# Side-chain swaps in a minibinder against a DinB superfamily protein

The target was a DinB superfamily protein from Bacteroidota.

Target sequence: MKKQEIMRLLVENHQTFTTTLNALSDEDFIRRPGTKWTAGQQLDHILKSVVPVAKAFHSPLEVLESKFGLSEKPSRSYPQLVDDYLLVLQKLKDFVLPERFVPHPISAENKSTKLEELNRTISLLNKGLQHFEEETLDTHSIFHPAMGKLSLREILYFTIYHVNHHEKQIQKNLNDHPV

Starting binder sequence: MLEEIREEFKKLNKEELKILKKIFLKIAMSIFDKQEEVQARGASKEEREEVDRKMQFYTKVYNIVLELLKQ

Predicted complex (target, then binder):
Amino acid sequence: MKKQEIMRLLVENHQTFTTTLNALSDEDFIRRPGTKWTAGQQLDHILKSVVPVAKAFHSPLEVLESKFGLSEKPSRSYPQLVDDYLLVLQKLKDFVLPERFVPHPISAENKSTKLEELNRTISLLNKGLQHFEEETLDTHSIFHPAMGKLSLREILYFTIYHVNHHEKQIQKNLNDHPV
Amino acid sequence: MLEEIREEFKKLNKEELKILKKIFLKIAMSIFDKQEEVQARGASKEEREEVDRKMQFYTKVYNIVLELLKQ
Repeated sequence: MKKQEIMRLLVENHQTFTTTLNALSDEDFIRRPGTKWTAGQQLDHILKSVVPVAKAFHSPLEVLESKFGLSEKPSRSYPQLVDDYLLVLQKLKDFVLPERFVPHPISAENKSTKLEELNRTISLLNKGLQHFEEETLDTHSIFHPAMGKLSLREILYFTIYHVNHHEKQIQKNLNDHPV
Repeated sequence: MLEEIREEFKKLNKEELKILKKIFLKIAMSIFDKQEEVQARGASKEEREEVDRKMQFYTKVYNIVLELLKQ
């Protein structure tokens, strides 16, 4: 997948997520569906995931190299990265997160502000990405807590899929636990 | 201010630009560490955004030095 399509999908998938959350009533946004995260916690989780990626794309390449090293393997394809992420989720399904990693609830009053922050963060990410060469996406890397060392192309693939996965989880969890 | 910085840096020779490259890289590394610290601490949005604006500024300055060294 090339840089221009990555930029398009980053916007498209985060807009789909934003649209889903904006369509929720205030009650559905804050209620806890069974033992699952609230929609507000899902939003907090996505923000915490995307913000570091956006910051990395606004750092000099030599800073990234010093912090994370160069990629030692070719970038996986998008489907391969998604399959590996789903395997990681399967291995972690019974894992209880330490409290400091549990996403925070977001109040209904703060929903609009936090969604605007997400949209600005994706715009900022694309603004930084625009200046990266295609080759650089495969030669430089970042560390992801669950996936380990990823190329810059691979963290972008993760970011594209990750928000789509959680958008579906929000809908599934609310449908499985109706009021 | 970036245009003024570019015009001043154009006056420098390659040896001087290499020194600036090293200086601005150290500054950017320090700001990167600060970005990580304010995130981990849960600092205010205002403090986090100020650190981010500094990184954006110094990354642009660093890129000006790289551009001039390539000429």

All structures and binding outcomes described here were computed, not measured.

## Binder helix 3 near target E62

The first variant, Y62F in binder helix 3, was predicted to bind more tightly than the starting design. The tyrosine had rested against target P60 and hydrogen-bonded to target E62, whereas phenylalanine packed against both. This suggested that the ring was the useful part and the hydroxyl was dispensable. The variant became the template, the best design so far and the basis for further swaps.

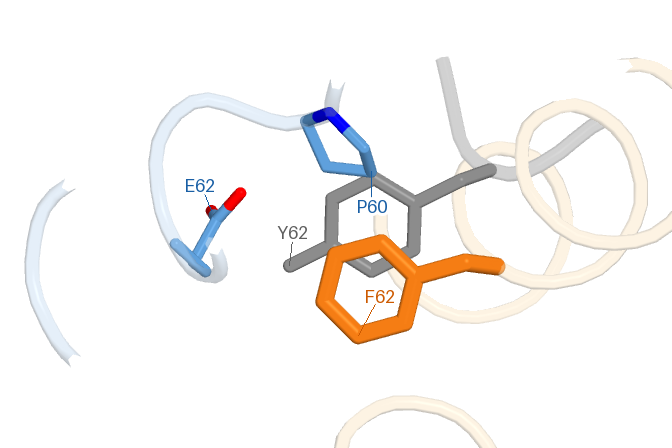
Y62F beside target P60 and E62, with the old side chain in gray, the new one in orange and target residues in blue. Only one of the repeated predictions is pictured each time, with dashes for its possible hydrogen bonds; a bond that most other predictions lack is treated as absent in the text.

L66V left predicted binding essentially unchanged. One turn further along helix 3, the leucine had only grazed target E62, and the shorter valine made no lasting contact with the target. There was apparently little to lose here, and the template kept L66.

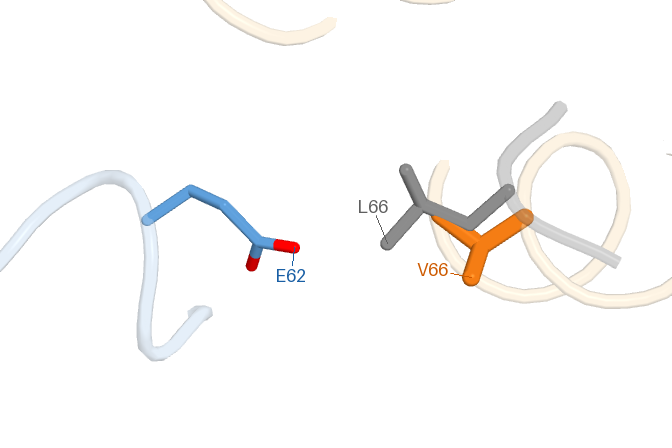
L66V shown with target E62.

## The end of binder helix 2 and the adjoining loop

Q39Y and G42E, made together, ranked better. In the template, Q39 in helix 2 had only brushed target K48, V51 and K55. Tyrosine packed against V51 and K55 and hydrogen-bonded to the latter. In the binder's loop, G42 had made no stable contact, while glutamate formed a salt bridge with target K48 and a hydrogen bond to target H104. Either the added packing or the charge pairing could have explained the gain, and both swaps entered the template.

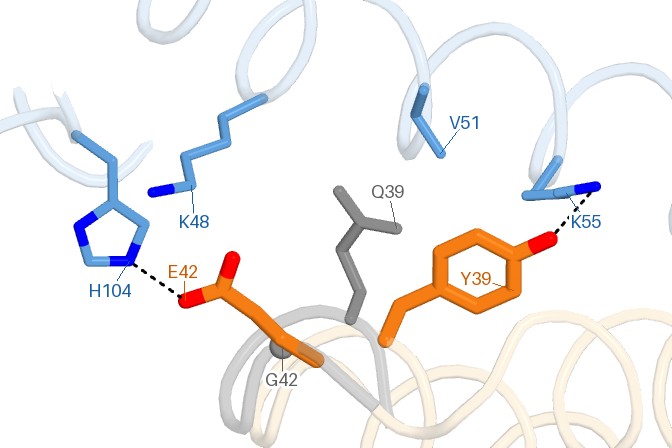
Q39Y and G42E with target K48, V51, K55 and H104.

## The binder face opposite target S59 to F68

Predicted affinity was far lower with M29H and T59S. In helix 2, methionine had lain against target V63 and S66; histidine instead hydrogen-bonded to S66 and packed against target K67. In helix 3, serine kept the threonine's contact with target P60. Binder E36 also gained a salt bridge with target K67. Reduced nonpolar packing may have outweighed the new polar contacts, but the effects of the two swaps could not be separated. Neither was kept.

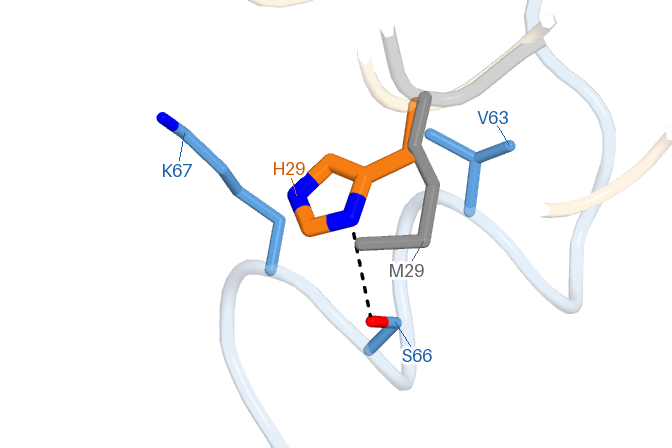
M29H with target V63, S66 and K67.

T59V alone was strongly disfavored by the calculation. Valine still touched target P60, but binder Q35 lost its packing with target K55, as did binder M55 with target S59. Valine is close to threonine in shape, with a methyl in place of the hydroxyl, so the hydroxyl may have helped seat the helix. In the starting design, binder T59 had hydrogen-bonded to the backbone of target H58, although that bond was not evident in the template, leaving the explanation tentative. Threonine stayed.

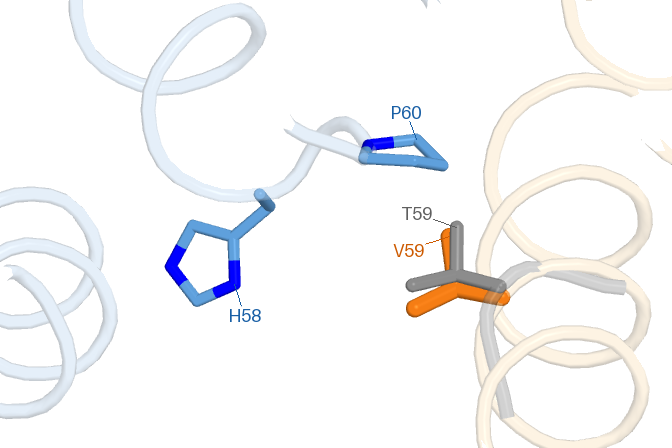
T59V with target H58 and P60.

The variant carrying F32P and E36Q, both in helix 2, ranked far worse. Binder F32 had nestled among target S59, V63, L64, K67 and F68, while binder E36 had only skimmed K67 and F68. The variant could not be placed reliably on the target, so its contacts were unknown. Proline both removes the aromatic ring and tends to disrupt a helix, making it the likelier cause, though it was not tested alone. Both swaps were dropped.

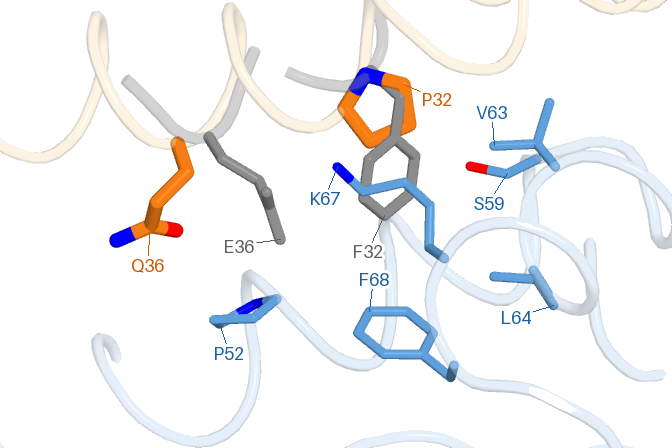
F32P and E36Q laid onto the template's pose, with target P52, S59, V63, L64, K67 and F68.

With L66R, predicted affinity stayed about level. Arginine turned the leucine's marginal contact with target E62 into a salt bridge, while binder E42 came close to the like-charged target D44. These effects may have offset each other, or a salt bridge at the edge of the interface may have been worth little in competition with water. The template stayed as it was.

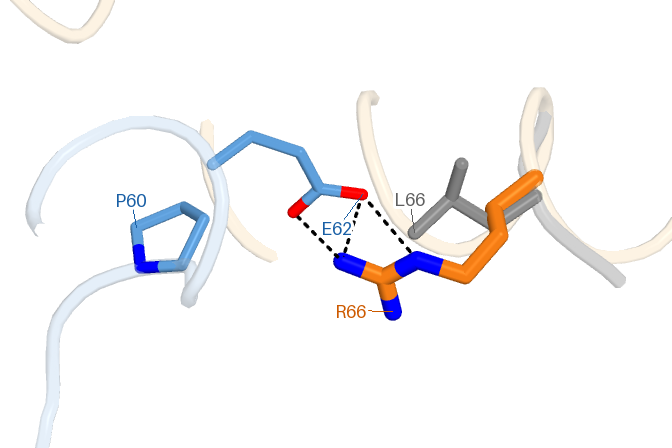
L66R with target P60 and E62.

Combining T59D and L66F in helix 3 sharply reduced predicted binding. The threonine had packed against target P60 and the leucine had scarcely reached target E62, but no dependable binding arrangement emerged for their replacements. Given the earlier tolerance at binder position 66, a charge placed against the nonpolar ring of target P60 seemed the more plausible problem, although the pairing left this unproven. Neither swap was carried forward.

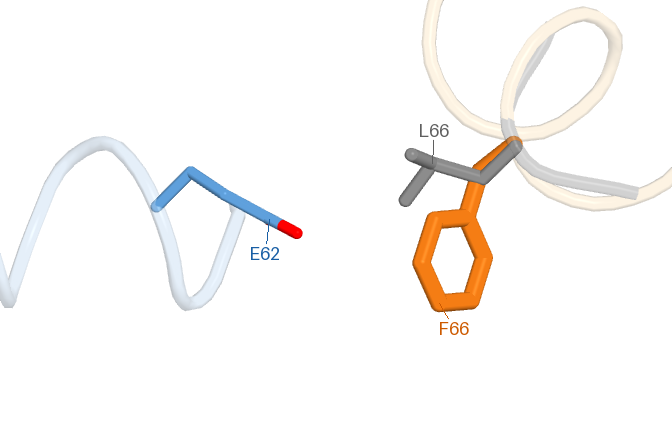
L66F laid onto the template's pose, with target E62.

F32R was predicted to bind much more weakly, and the calculation did not settle on a trustworthy complex. The phenylalanine had occupied a largely nonpolar patch around target V63, L64 and F68. Arginine is also large, but its positive charge was probably ill suited to that patch and to the neighboring target K67. The template retained F32.

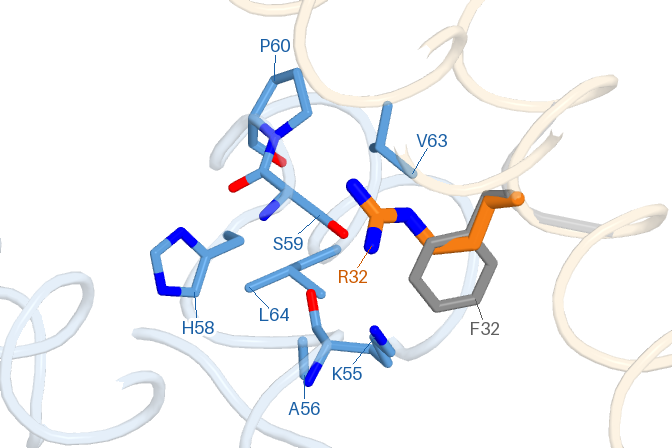
F32R laid onto the template's pose, with target K55, A56, H58, S59, P60, V63 and L64.

In helix 3, F62M ranked worse. The ring had lain against target P60 and E62, whereas methionine held no consistent contact. Binder M55 also lost its packing with target S59, and binder E42 approached the like charge of target D44. Hydrophobicity alone appeared insufficient, perhaps because a flat, rigid ring covers a proline better than a flexible chain does. Phenylalanine was kept.

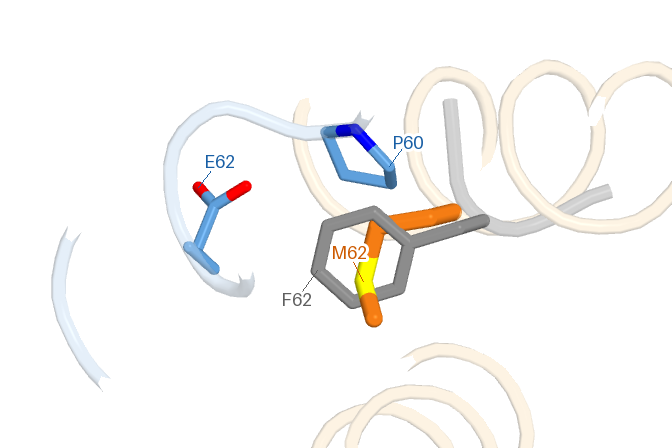
F62M with target P60 and E62.

## Around target K55

Predicted binding was greatly reduced by Y39K. The tyrosine in helix 2 had packed against target V51 and K55 and hydrogen-bonded to K55, while the lysine variant had no reliable placement. A reasonable inference was that it gave up nonpolar surface and set a positive charge beside the target's own lysine. The swap was discarded.

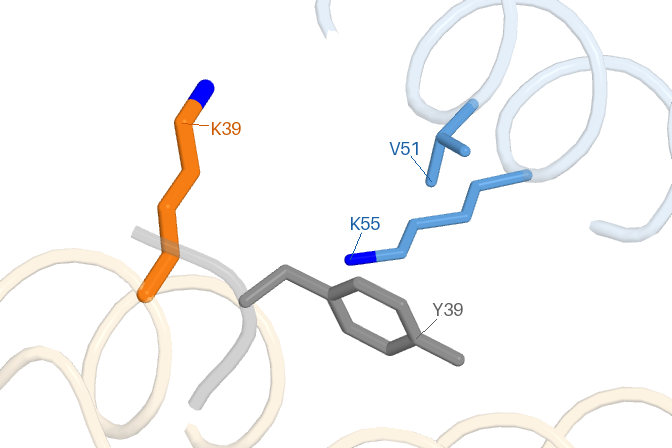
Y39K with target V51 and K55.

D52T with L66Q, both in helix 3, ranked far worse. Binder D52 had formed a salt bridge with target K55, whereas threonine only brushed target L124. Glutamine, like the leucine before it, hardly touched target E62.

Other contacts shifted too. Binder F32 lost its packing with target L64, binder Y39 lost its hydrogen bond to target K55, and binder K45 came near the like-charged target R120. New salt bridges, from binder K21 to target E62 and from binder R48 to target E117, did not compensate. The aspartate may have held the helices in register with the target, though its swap was not isolated. The template was left unchanged.

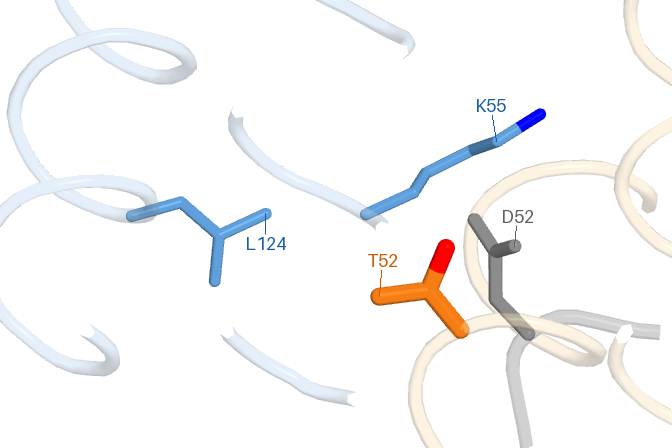
D52T with target K55 and L124.

The calculation favored A28L together with Y39L, both in helix 2. At binder position 28, leucine packed against target V63, which alanine had barely reached. At position 39, leucine gave up the hydrogen bond to target K55 but kept packing with V51 and K55 and added target P52. Some packing was lost elsewhere: binder M29 with target V63, binder Q35 with target K55, and binder M55 with target S59. A better nonpolar fit at either swapped position could have accounted for the gain, and both leucines joined the template.

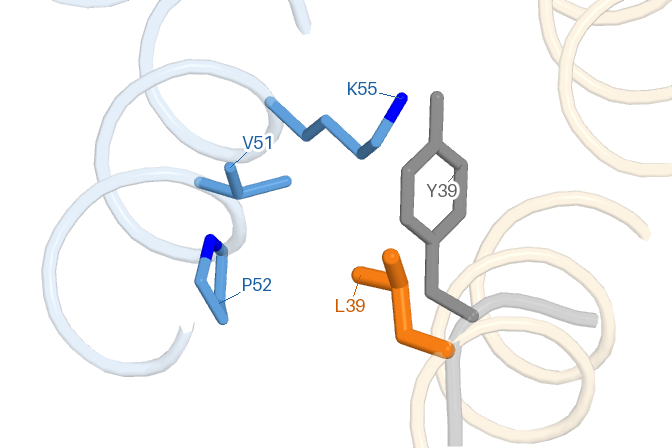
Y39L with target V51, P52 and K55.

## The middle of binder helix 2

M29V improved predicted binding. In this template the methionine had packed only against target S66, while valine met target V63 and K67, and binder E36 gained a salt bridge with K67. That bridge had also appeared in the disfavored variant containing M29H, so it was no guarantee of a gain. A compact nonpolar side chain may have fitted better beside the new binder L28. Valine was carried forward.

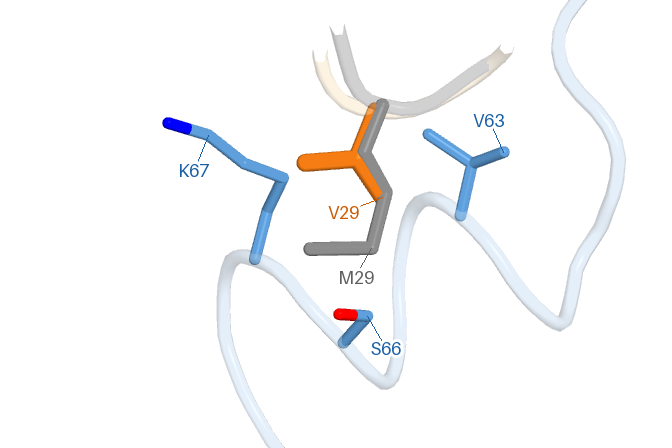
M29V with target V63, S66 and K67.

F32Y ranked about the same as the template. Tyrosine preserved the packing with target S59, V63, L64, K67 and F68 and also reached target A56. The shared aromatic ring seemed to supply what mattered, with no clear benefit from the extra contact, and binder F32 remained.

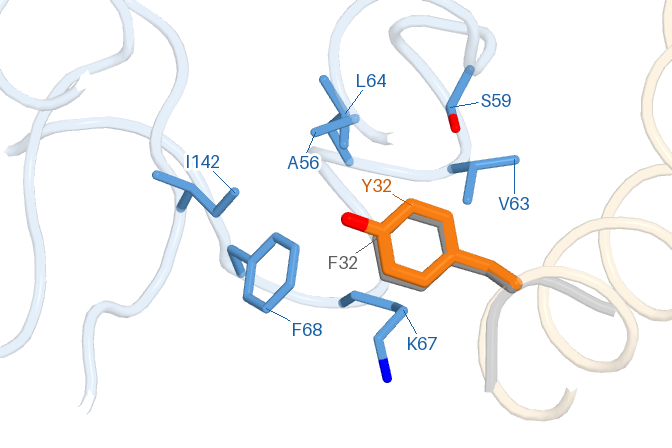
F32Y with target A56, S59, V63, L64, K67, F68 and I142.

## The whole interface

The best design carried A28L, M29V, Q39L, G42E and Y62F. It ranked far better than the starting design, and its interface was predicted with confidence.

Final binder sequence: MLEEIREEFKKLNKEELKILKKIFLKILVSIFDKQEEVLAREASKEEREEVDRKMQFYTKVFNIVLELLKQ

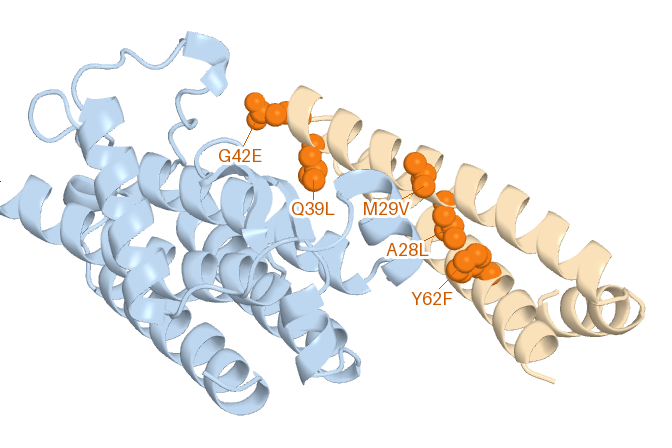
The whole final complex, with the target in pale blue, the binder in pale orange and side chains that differ from the start as orange spheres.

The predictions favored a nonpolar face on binder helix 2. At its center was an aromatic ring at position 32, phenylalanine or tyrosine, set against target V63, L64 and F68. Binder L25, L28 and a compact V29 gathered around target V63, and an uncharged L39 covered target V51, P52 and K55. On helix 3, the preferred partners for target P60 were threonine at position 59 and phenylalanine at 62, while single swaps at 66 made little difference.

Around this core, the favored design paired acidic side chains with target lysines: binder D33 and E36 with K67, binder E42 with K48, and binder D52 with K55. The calculations argued against a positive charge at binder position 32 or 39, valine at 59 and methionine at 62. On the less direct evidence of paired swaps, they also disfavored proline at 32, histidine at 29, serine or aspartate at 59, and loss of the acid at 52.